# Fitting a nanobody to a crustacean fatty acid-binding protein

How does a binder grip a patch of nonpolar side chains and glycines that has charged residues around its edge? It has to cover the greasy surface without crowding the backbone or burying a charge that has no partner. That is the problem posed by this site on fatty acid-binding protein 1 from Eumalacostraca.

The target sequence is: MSIAGKYVLSGNEKYADWLSAVGIPADLAAKLEAAKPSLDVTQSGNDIVIKTTAGDKNFTNTITLGKESQATLPGGIEYTVKLTLSGTTLNGTWDFGGKTGTATVEFTADGVTQTMIYNNIASKRIYSRQ

The starting nanobody, 124 residues long, is: QVQLQESGGGLVQAGGSLRLSCAASEHPIFAKAVGWFRQAPGKEREFVAAIRRKDGSTYYADSVKGRFTISRDNAKRTQYLQMSSLKPEDTAVYYCAALYLSDDITDPDEYEYWGQGTQVTVSS

This is the structural model for those sequences.
Amino acid sequence: MSIAGKYVLSGNEKYADWLSAVGIPADLAAKLEAAKPSLDVTQSGNDIVIKTTAGDKNFTNTITLGKESQATLPGGIEYTVKLTLSGTTLNGTWDFGGKTGTATVEFTADGVTQTMIYNNIASKRIYSRQ
Amino acid sequence: QVQLQESGGGLVQAGGSLRLSCAASEHPIFAKAVGWFRQAPGKEREFVAAIRRKDGSTYYADSVKGRFTISRDNAKRTQYLQMSSLKPEDTAVYYCAALYLSDDITDPDEYEYWGQGTQVTVSS
């Protein structure tokens, strides 16, 4: 099973809580949680290219395995990650203005689950494979 | 919620200087930019200056370039607009604002959070 594919957000767990805890104003966090992004994921060697569409915003991130890479929240807010791939699961850390935590992105036949952990908040973004 | 509060406005003679401050109730750490806009009576709000969070790059309207300097003190959650060589046409209410989502640093309609404004009056 390849991590390449197209995915659409189907669910959240505690995402607005995580956004608020890392410093996004609460009213903006609620707006970002309500977004329904779609992803177009491709992989070329150690580079994973993720093209995101969320409403009228489009952005592209290149995640270079083992290296600090730029990531983007819904709405276009930038942060950094450092991820490695084991099987079809990305593992590593995120950095958001000096706050840091763990990131896990699990690809299955059914979709993608992104888990972002900060303190006691384990947030999830759940995408269905198209 | 991010709350922004301007201070440092007042009455000043032409050629004089003022320093405006913008204090935030929470550090706007994920704002892409913090900027200053101004509005004179009967006119639309216009861009003055901004500083981008990512690399500290500064942007100025042509009408103030060389006379105004924007800076920040992240430890105090404060940014500053140093205004020099003031002219009567600089008379306006000055607003600070924070931009989170858009890349259009100069469009006031894209800024999500605004202060209440501080009056600057430059007499001849």

Numbering runs sequentially along each chain and follows no antibody scheme. The site combines the target's helical residues A26, L28 and L32, strand residues I77, F96 and K99, and loop residues including G23, I24, P25, G75 and G97. The nanobody approaches it with its three variable loops, CDR1, CDR2 and CDR3.

All structures and outcomes here are computed, not measured, with each edit's effect inferred from how a prediction model rates the interface. Each variant is made from, and compared with, the best design so far, called the reference. Edits always refer to the nanobody.

## CDR1 and its surroundings

What happens with I29A+R53W, when the binder's I29 rests against target G97 and its R53, in CDR2, has no lasting contact? The pair is predicted to be tolerated, and the starting design remains the reference. Neither new residue holds a steady contact, and binder L101 loses its backbone hydrogen bond to target K57. The lost contacts appear to contribute little here.

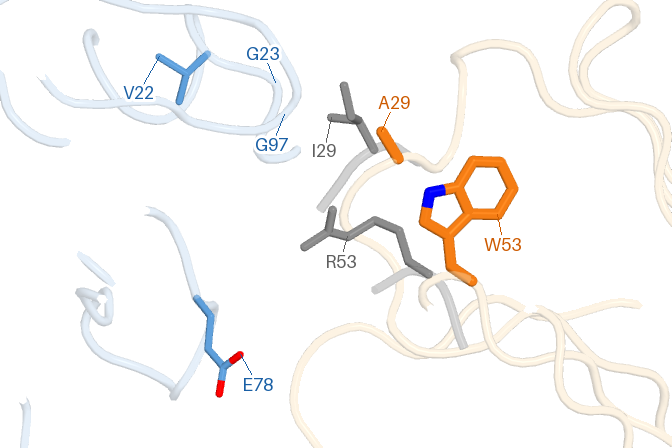
I29A+R53W is shown near target V22, G23, E78 and G97, with old side chains in gray, new ones in orange and target residues in blue. Throughout, dashed lines are the polar contacts of just the one model drawn; the text follows the consensus of the predictions, so the two can differ.

How does P28L+F30G fare, given that binder P28 makes no steady contact while F30 lies against target G23, I24, I77, F96 and G97? Computed binding goes up, and this variant becomes the reference. Binder L28 stays clear of the target, G30 only grazes target I24, I77 and F96, and binder I29 shifts from G97 to F96. Removing a bulky ring and a rigid proline may let CDR1 settle differently, though their effects cannot be separated.

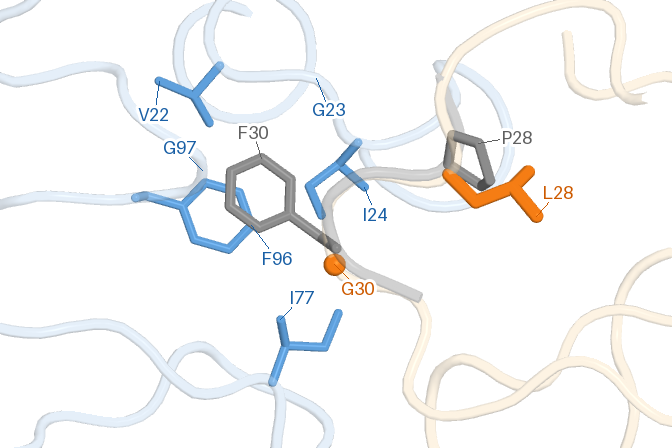
P28L+F30G is shown with target G23, I24, I77, F96 and G97.

What about H27Y, at a CDR1 histidine with no stable hold on the target? The variant scores level with the reference and is not kept. The tyrosine finds no steady partner either, which probably explains the lack of change.

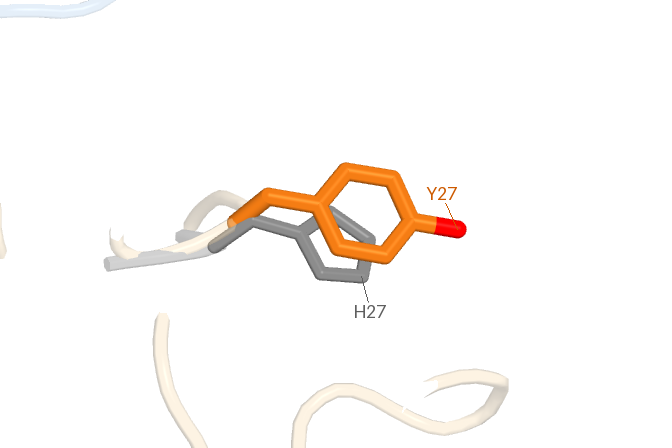
H27Y is shown with no target residue near enough to draw.

## CDR3 and the helical face

What does Y100G+Y113N do to CDR3, where Y100 covers target P25 and L28, and Y113 touches P25 and D27 and hydrogen-bonds to the latter? It is predicted to be severely damaging. The model can no longer place the nanobody with confidence. Losing both rings plausibly strips too much cover from the area around P25.

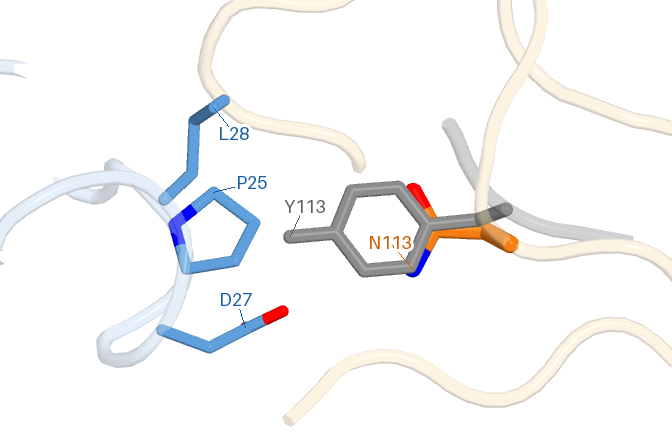
Y113N is shown near target P25, D27 and L28, with the variant laid onto the earlier design's pose.

How does the interface respond to I29V+L101A? Binder I29 touches target G23 and F96, while L101 sits among target L28, L32, G75 and I77 and makes a backbone hydrogen bond to K57. Computed binding falls steeply, and no reliable pose remains. Alanine is probably too short to fill the leucine's nonpolar niche, although this pair does not isolate it.

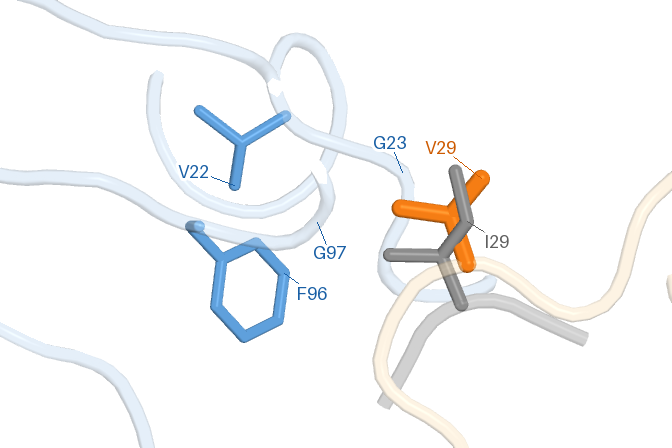
I29V is shown beside target V22, G23, F96 and G97.

What follows from Y100T+L101V, which replaces both the ring on target P25 and L28 and the leucine that reaches target L32, G75 and I77? The variant scores far below the reference, with an uncertain binding geometry. Both new side chains are short and branch next to the backbone, so they may fail to reach the surface their predecessors cover.

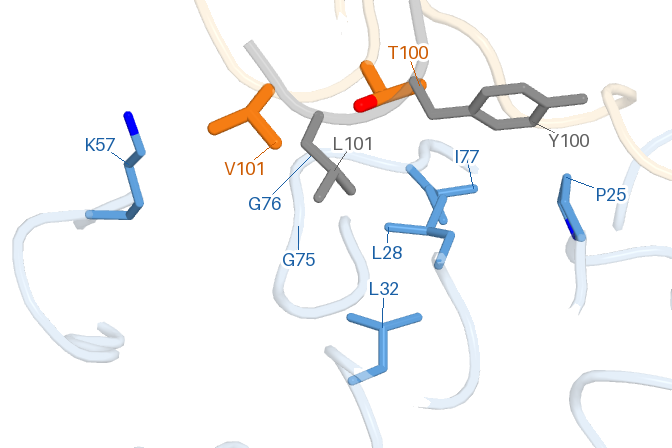
Y100T+L101V is shown with target P25, L28, L32, G75 and I77.

And Y100M alone, which puts a long, flexible nonpolar chain where the tyrosine meets target P25 and L28? This edit is predicted to be very damaging, and the complex again has no dependable arrangement. Hydrophobicity alone seems insufficient. A flat aromatic face is well suited to lying against a proline, and methionine has none.

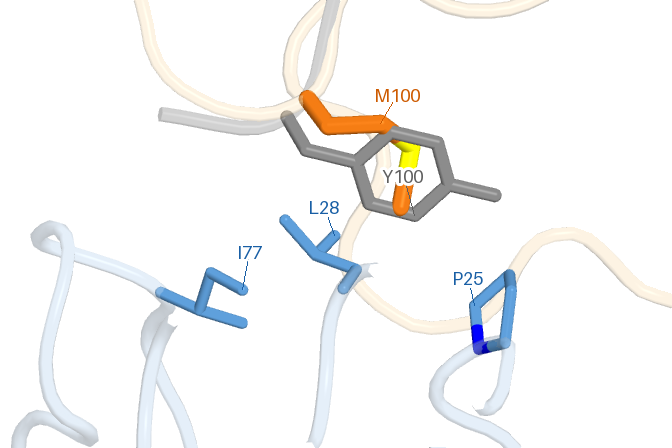
Y100M is shown next to target P25, L28 and I77.

What is the effect of K54R+L101Y, when binder K54 forms a salt bridge with target E78 and L101 occupies the niche formed by target L28, L32, G75 and I77? Computed binding drops sharply. R54 keeps the salt bridge, while Y101 touches target L32, K57 and G75 and keeps the backbone hydrogen bond, but loses target L28 and I77. Binder K32 gains contacts at target G75 and G76 but approaches the like-charged K57. Poorer nonpolar packing and charge repulsion may both contribute.

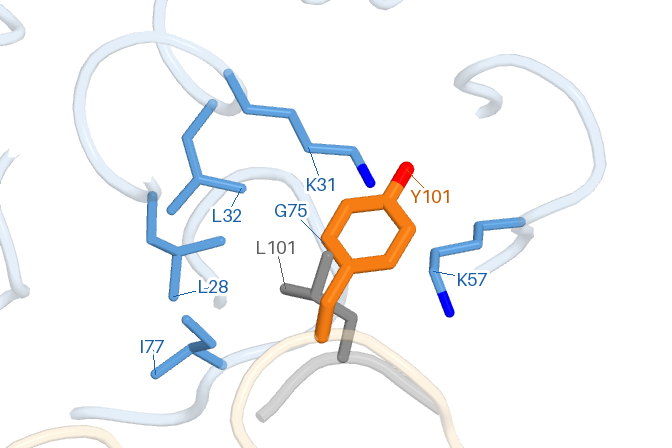
L101Y is shown among target L28, K31, L32, K57, G75 and I77.

## The nonpolar patch and its charged rim

Where does I29T+Y113D lead, replacing the isoleucine on target G23 and F96 and the tyrosine on target P25 and D27? It scores below the reference. T29 touches F96 and G97, D113 barely reaches P25, and binder V2 loses its contact with that proline. Binder E112 now meets target L28 but lies close to the acidic D27. Reduced cover on P25 and crowded negative charge are plausible causes.

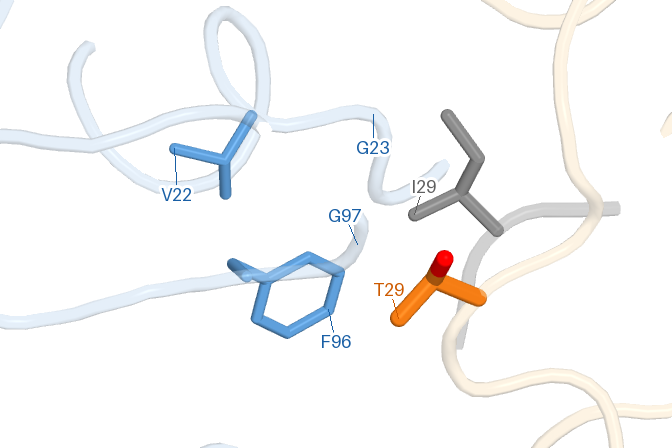
I29T is shown near target V22, G23, F96 and G97.

What comes of K32R+Y113P, where binder K32 hydrogen-bonds to the backbone of target G76 and Y113 engages target P25 and D27? The pair is predicted to be strongly damaging. R32 keeps its hydrogen bond but sits near the positive target K57, and P113 touches only P25. Binder Q1 and I29 gain contacts with target A26 and G97, respectively, while the K54 salt bridge to target E78 disappears. Repulsion, or a CDR3 backbone constrained by proline, could be responsible.

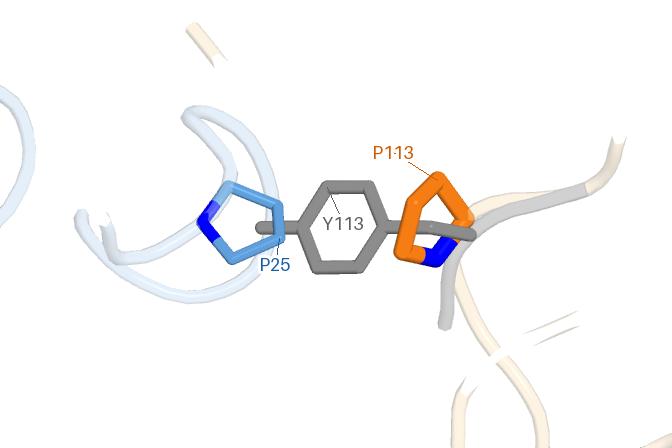
Y113P is shown by target P25, with the old binder laid onto the new pose.

How does K54R+Y100V compare, changing the lysine paired with target E78 and the tyrosine over target P25 and L28? Computed binding goes down a long way, and the model settles on no trustworthy pose. Valine is the likelier cause, since losing the ring at position 100 has this effect even as a lone edit, but the arginine may contribute too.

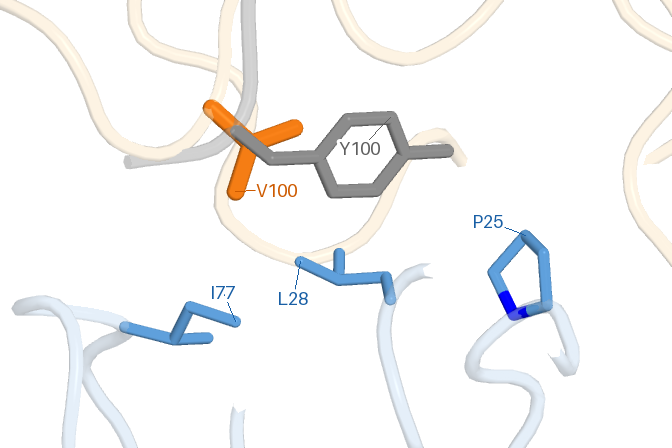
Y100V is shown with target P25, L28 and I77.

What if the same two residues, the partner of target E78 and the cover for target P25 and L28, change through K54S+Y100F? This variant scores below the reference. S54 has no lasting contact, whereas F100 still lies on P25 and L28, which suggests that an aromatic ring is enough to preserve the pose. The decline could come from the missing salt bridge, the missing tyrosine hydroxyl, or both.

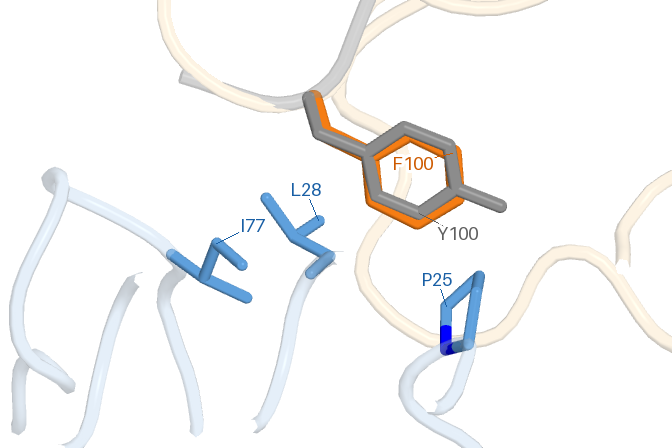
Y100F is shown against target P25, L28 and I77.

How does I29V+L101F perform, with I29 starting on target G23 and F96, and L101 on target L28, L32, G75 and I77? It is predicted to be tolerated, leaving the reference unchanged. Both replacements keep those contacts, and binder Y113 gains target L28, although the backbone hydrogen bond to target K57 is gone. This points to L101A as the trouble in the earlier I29V pair, and suggests that position 101 suits a large, wholly nonpolar side chain.

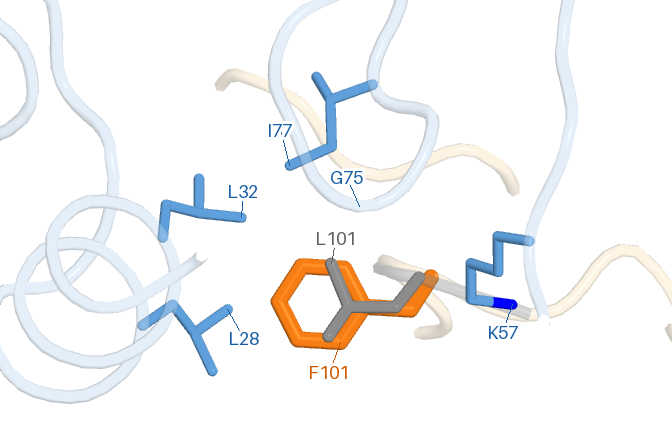
L101F is shown among target L28, L32, K57, G75 and I77.

## CDR1 and CDR3 across the site

What does H27Y+Y113L bring, given that binder H27 has no steady partner and Y113 touches target P25 and hydrogen-bonds to D27? The pair is predicted to be advantageous and becomes the reference. Y27 brushes target G97, and L113 keeps P25 while giving up D27. Binder Q1 gains target A26 and I29 gains G97, while the salt bridge to target E78 is lost. Because H27Y alone makes no difference, the gain probably comes from the leucine or the combination, perhaps through a shift in how the nanobody sits.

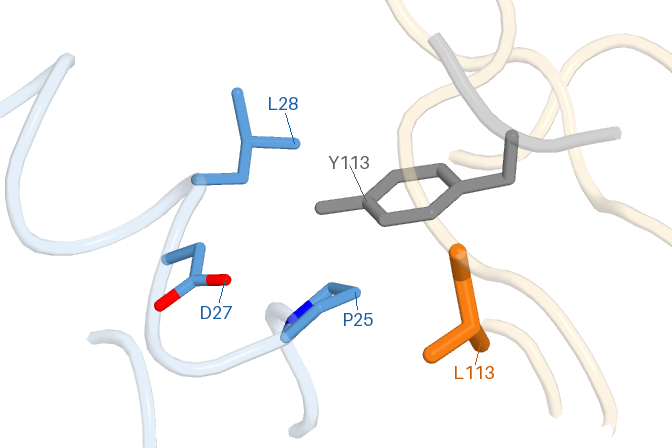
Y113L is shown near target P25, D27 and L28.

What does I29A do by itself, now that the isoleucine touches target F96, G97 and K99? Computed binding rises, and the edit is carried forward into the reference. A29 keeps only F96, while binder Y27 settles against G97. The smaller side chain may make room for that tyrosine, which would fit the absence of a gain when I29A accompanies R53W in the starting design, where position 27 is histidine.

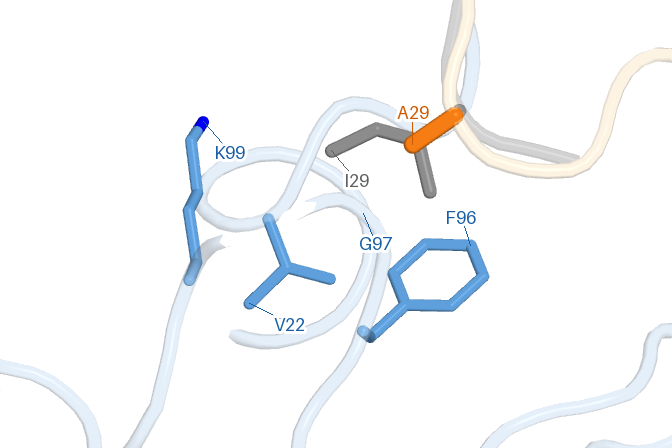
I29A is shown beside target V22, F96, G97 and K99.

What about G30M, at a glycine that only skims target I77 and F96? The edit is predicted to be damaging. Methionine does pack against both, but binder A29 moves from F96 to G97, and Y27 loses its contact with G97. The added bulk appears to displace its neighbors, costing more than its own packing returns.

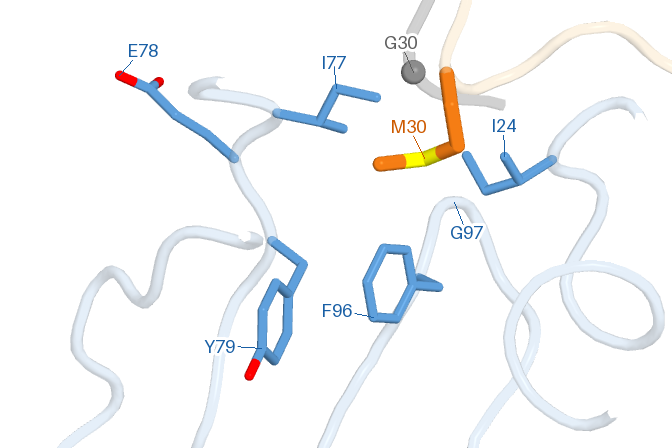
G30M is shown with target I24, I77, F96 and G97.

What happens when L28P+L113Y restores two starting residues, replacing the binder's L28, which has no steady contact, and L113, which rests on target P25? The variant scores far below the reference. P28 makes no lasting contact, Y113 regains its hydrogen bond to target D27, and binder K54 recovers its salt bridge to E78. Meanwhile binder Q1 lets go of target A26, and Y27 leaves G97. The restored polar contacts seem not to compensate for a changed fit, though either edit could be at fault.

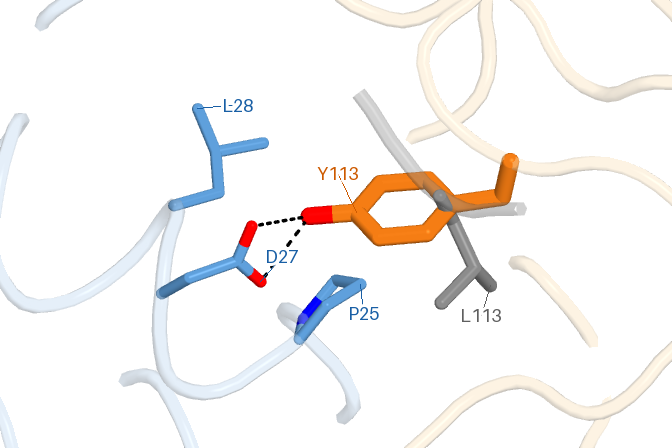
L113Y is shown near target P25, D27 and L28.

How does Y100E fare, putting an acid where the tyrosine covers target P25, L28 and I77? Computed binding goes down drastically, and the nanobody has no well-defined position. Glutamate lacks the ring and would probably bury a charge against nonpolar side chains.

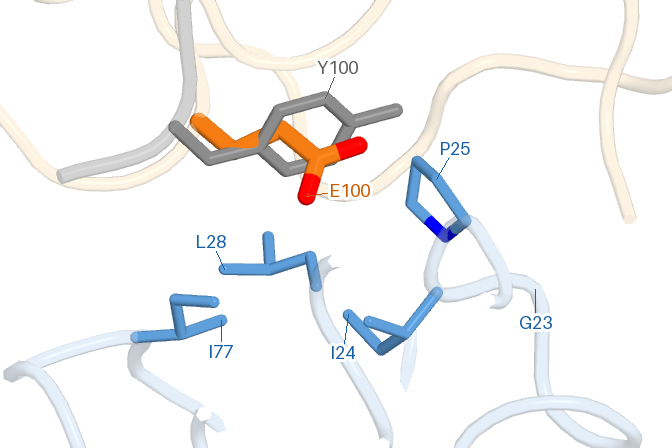
Y100E is shown near target I24, P25, L28 and I77, with the variant laid onto the earlier design's pose.

## What the target wants

The best design carries H27Y+P28L+I29A+F30G+Y113L. It scores far above the start, and its interface is predicted with confidence.

Its sequence is: QVQLQESGGGLVQAGGSLRLSCAASEYLAGAKAVGWFRQAPGKEREFVAAIRRKDGSTYYADSVKGRFTISRDNAKRTQYLQMSSLKPEDTAVYYCAALYLSDDITDPDEYELWGQGTQVTVSS

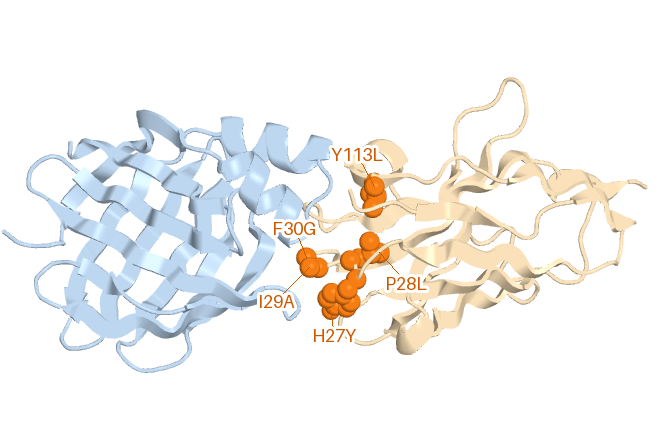
The whole final complex is shown with the target in pale blue, the binder in pale orange and side chains that differ from the start as orange spheres.

The predictions favor a nonpolar core built on two CDR3 positions. Position 100 needs an aromatic ring over target P25, L28 and I77, with tyrosine the best supported. Position 101 needs leucine or phenylalanine against target L28, G75 and I77. Variants with small residues at either position, methionine or glutamate at 100, or tyrosine at 101 all fare badly, although several also carry a second edit.

Around that core, the predictions favor leucine at binder position 113, joining V2 on target P25, while binder Q1 meets target A26 and E112 meets target L28. In CDR1 they favor small residues, alanine at 29 and glycine at 30, which appear to leave room for Y27 against target G97. The binder's L28 belongs to this preferred loop, though it has no steady contact and its own contribution is not isolated.

Polar contacts at the rim seem more negotiable. The best design has a salt bridge between binder E26 and target K99, but does without the original bonds to target K57, D27 and E78. The predictions argue against extra bulk at position 30, against placing like charges near target K57 or D27, and above all against giving up the ring at position 100.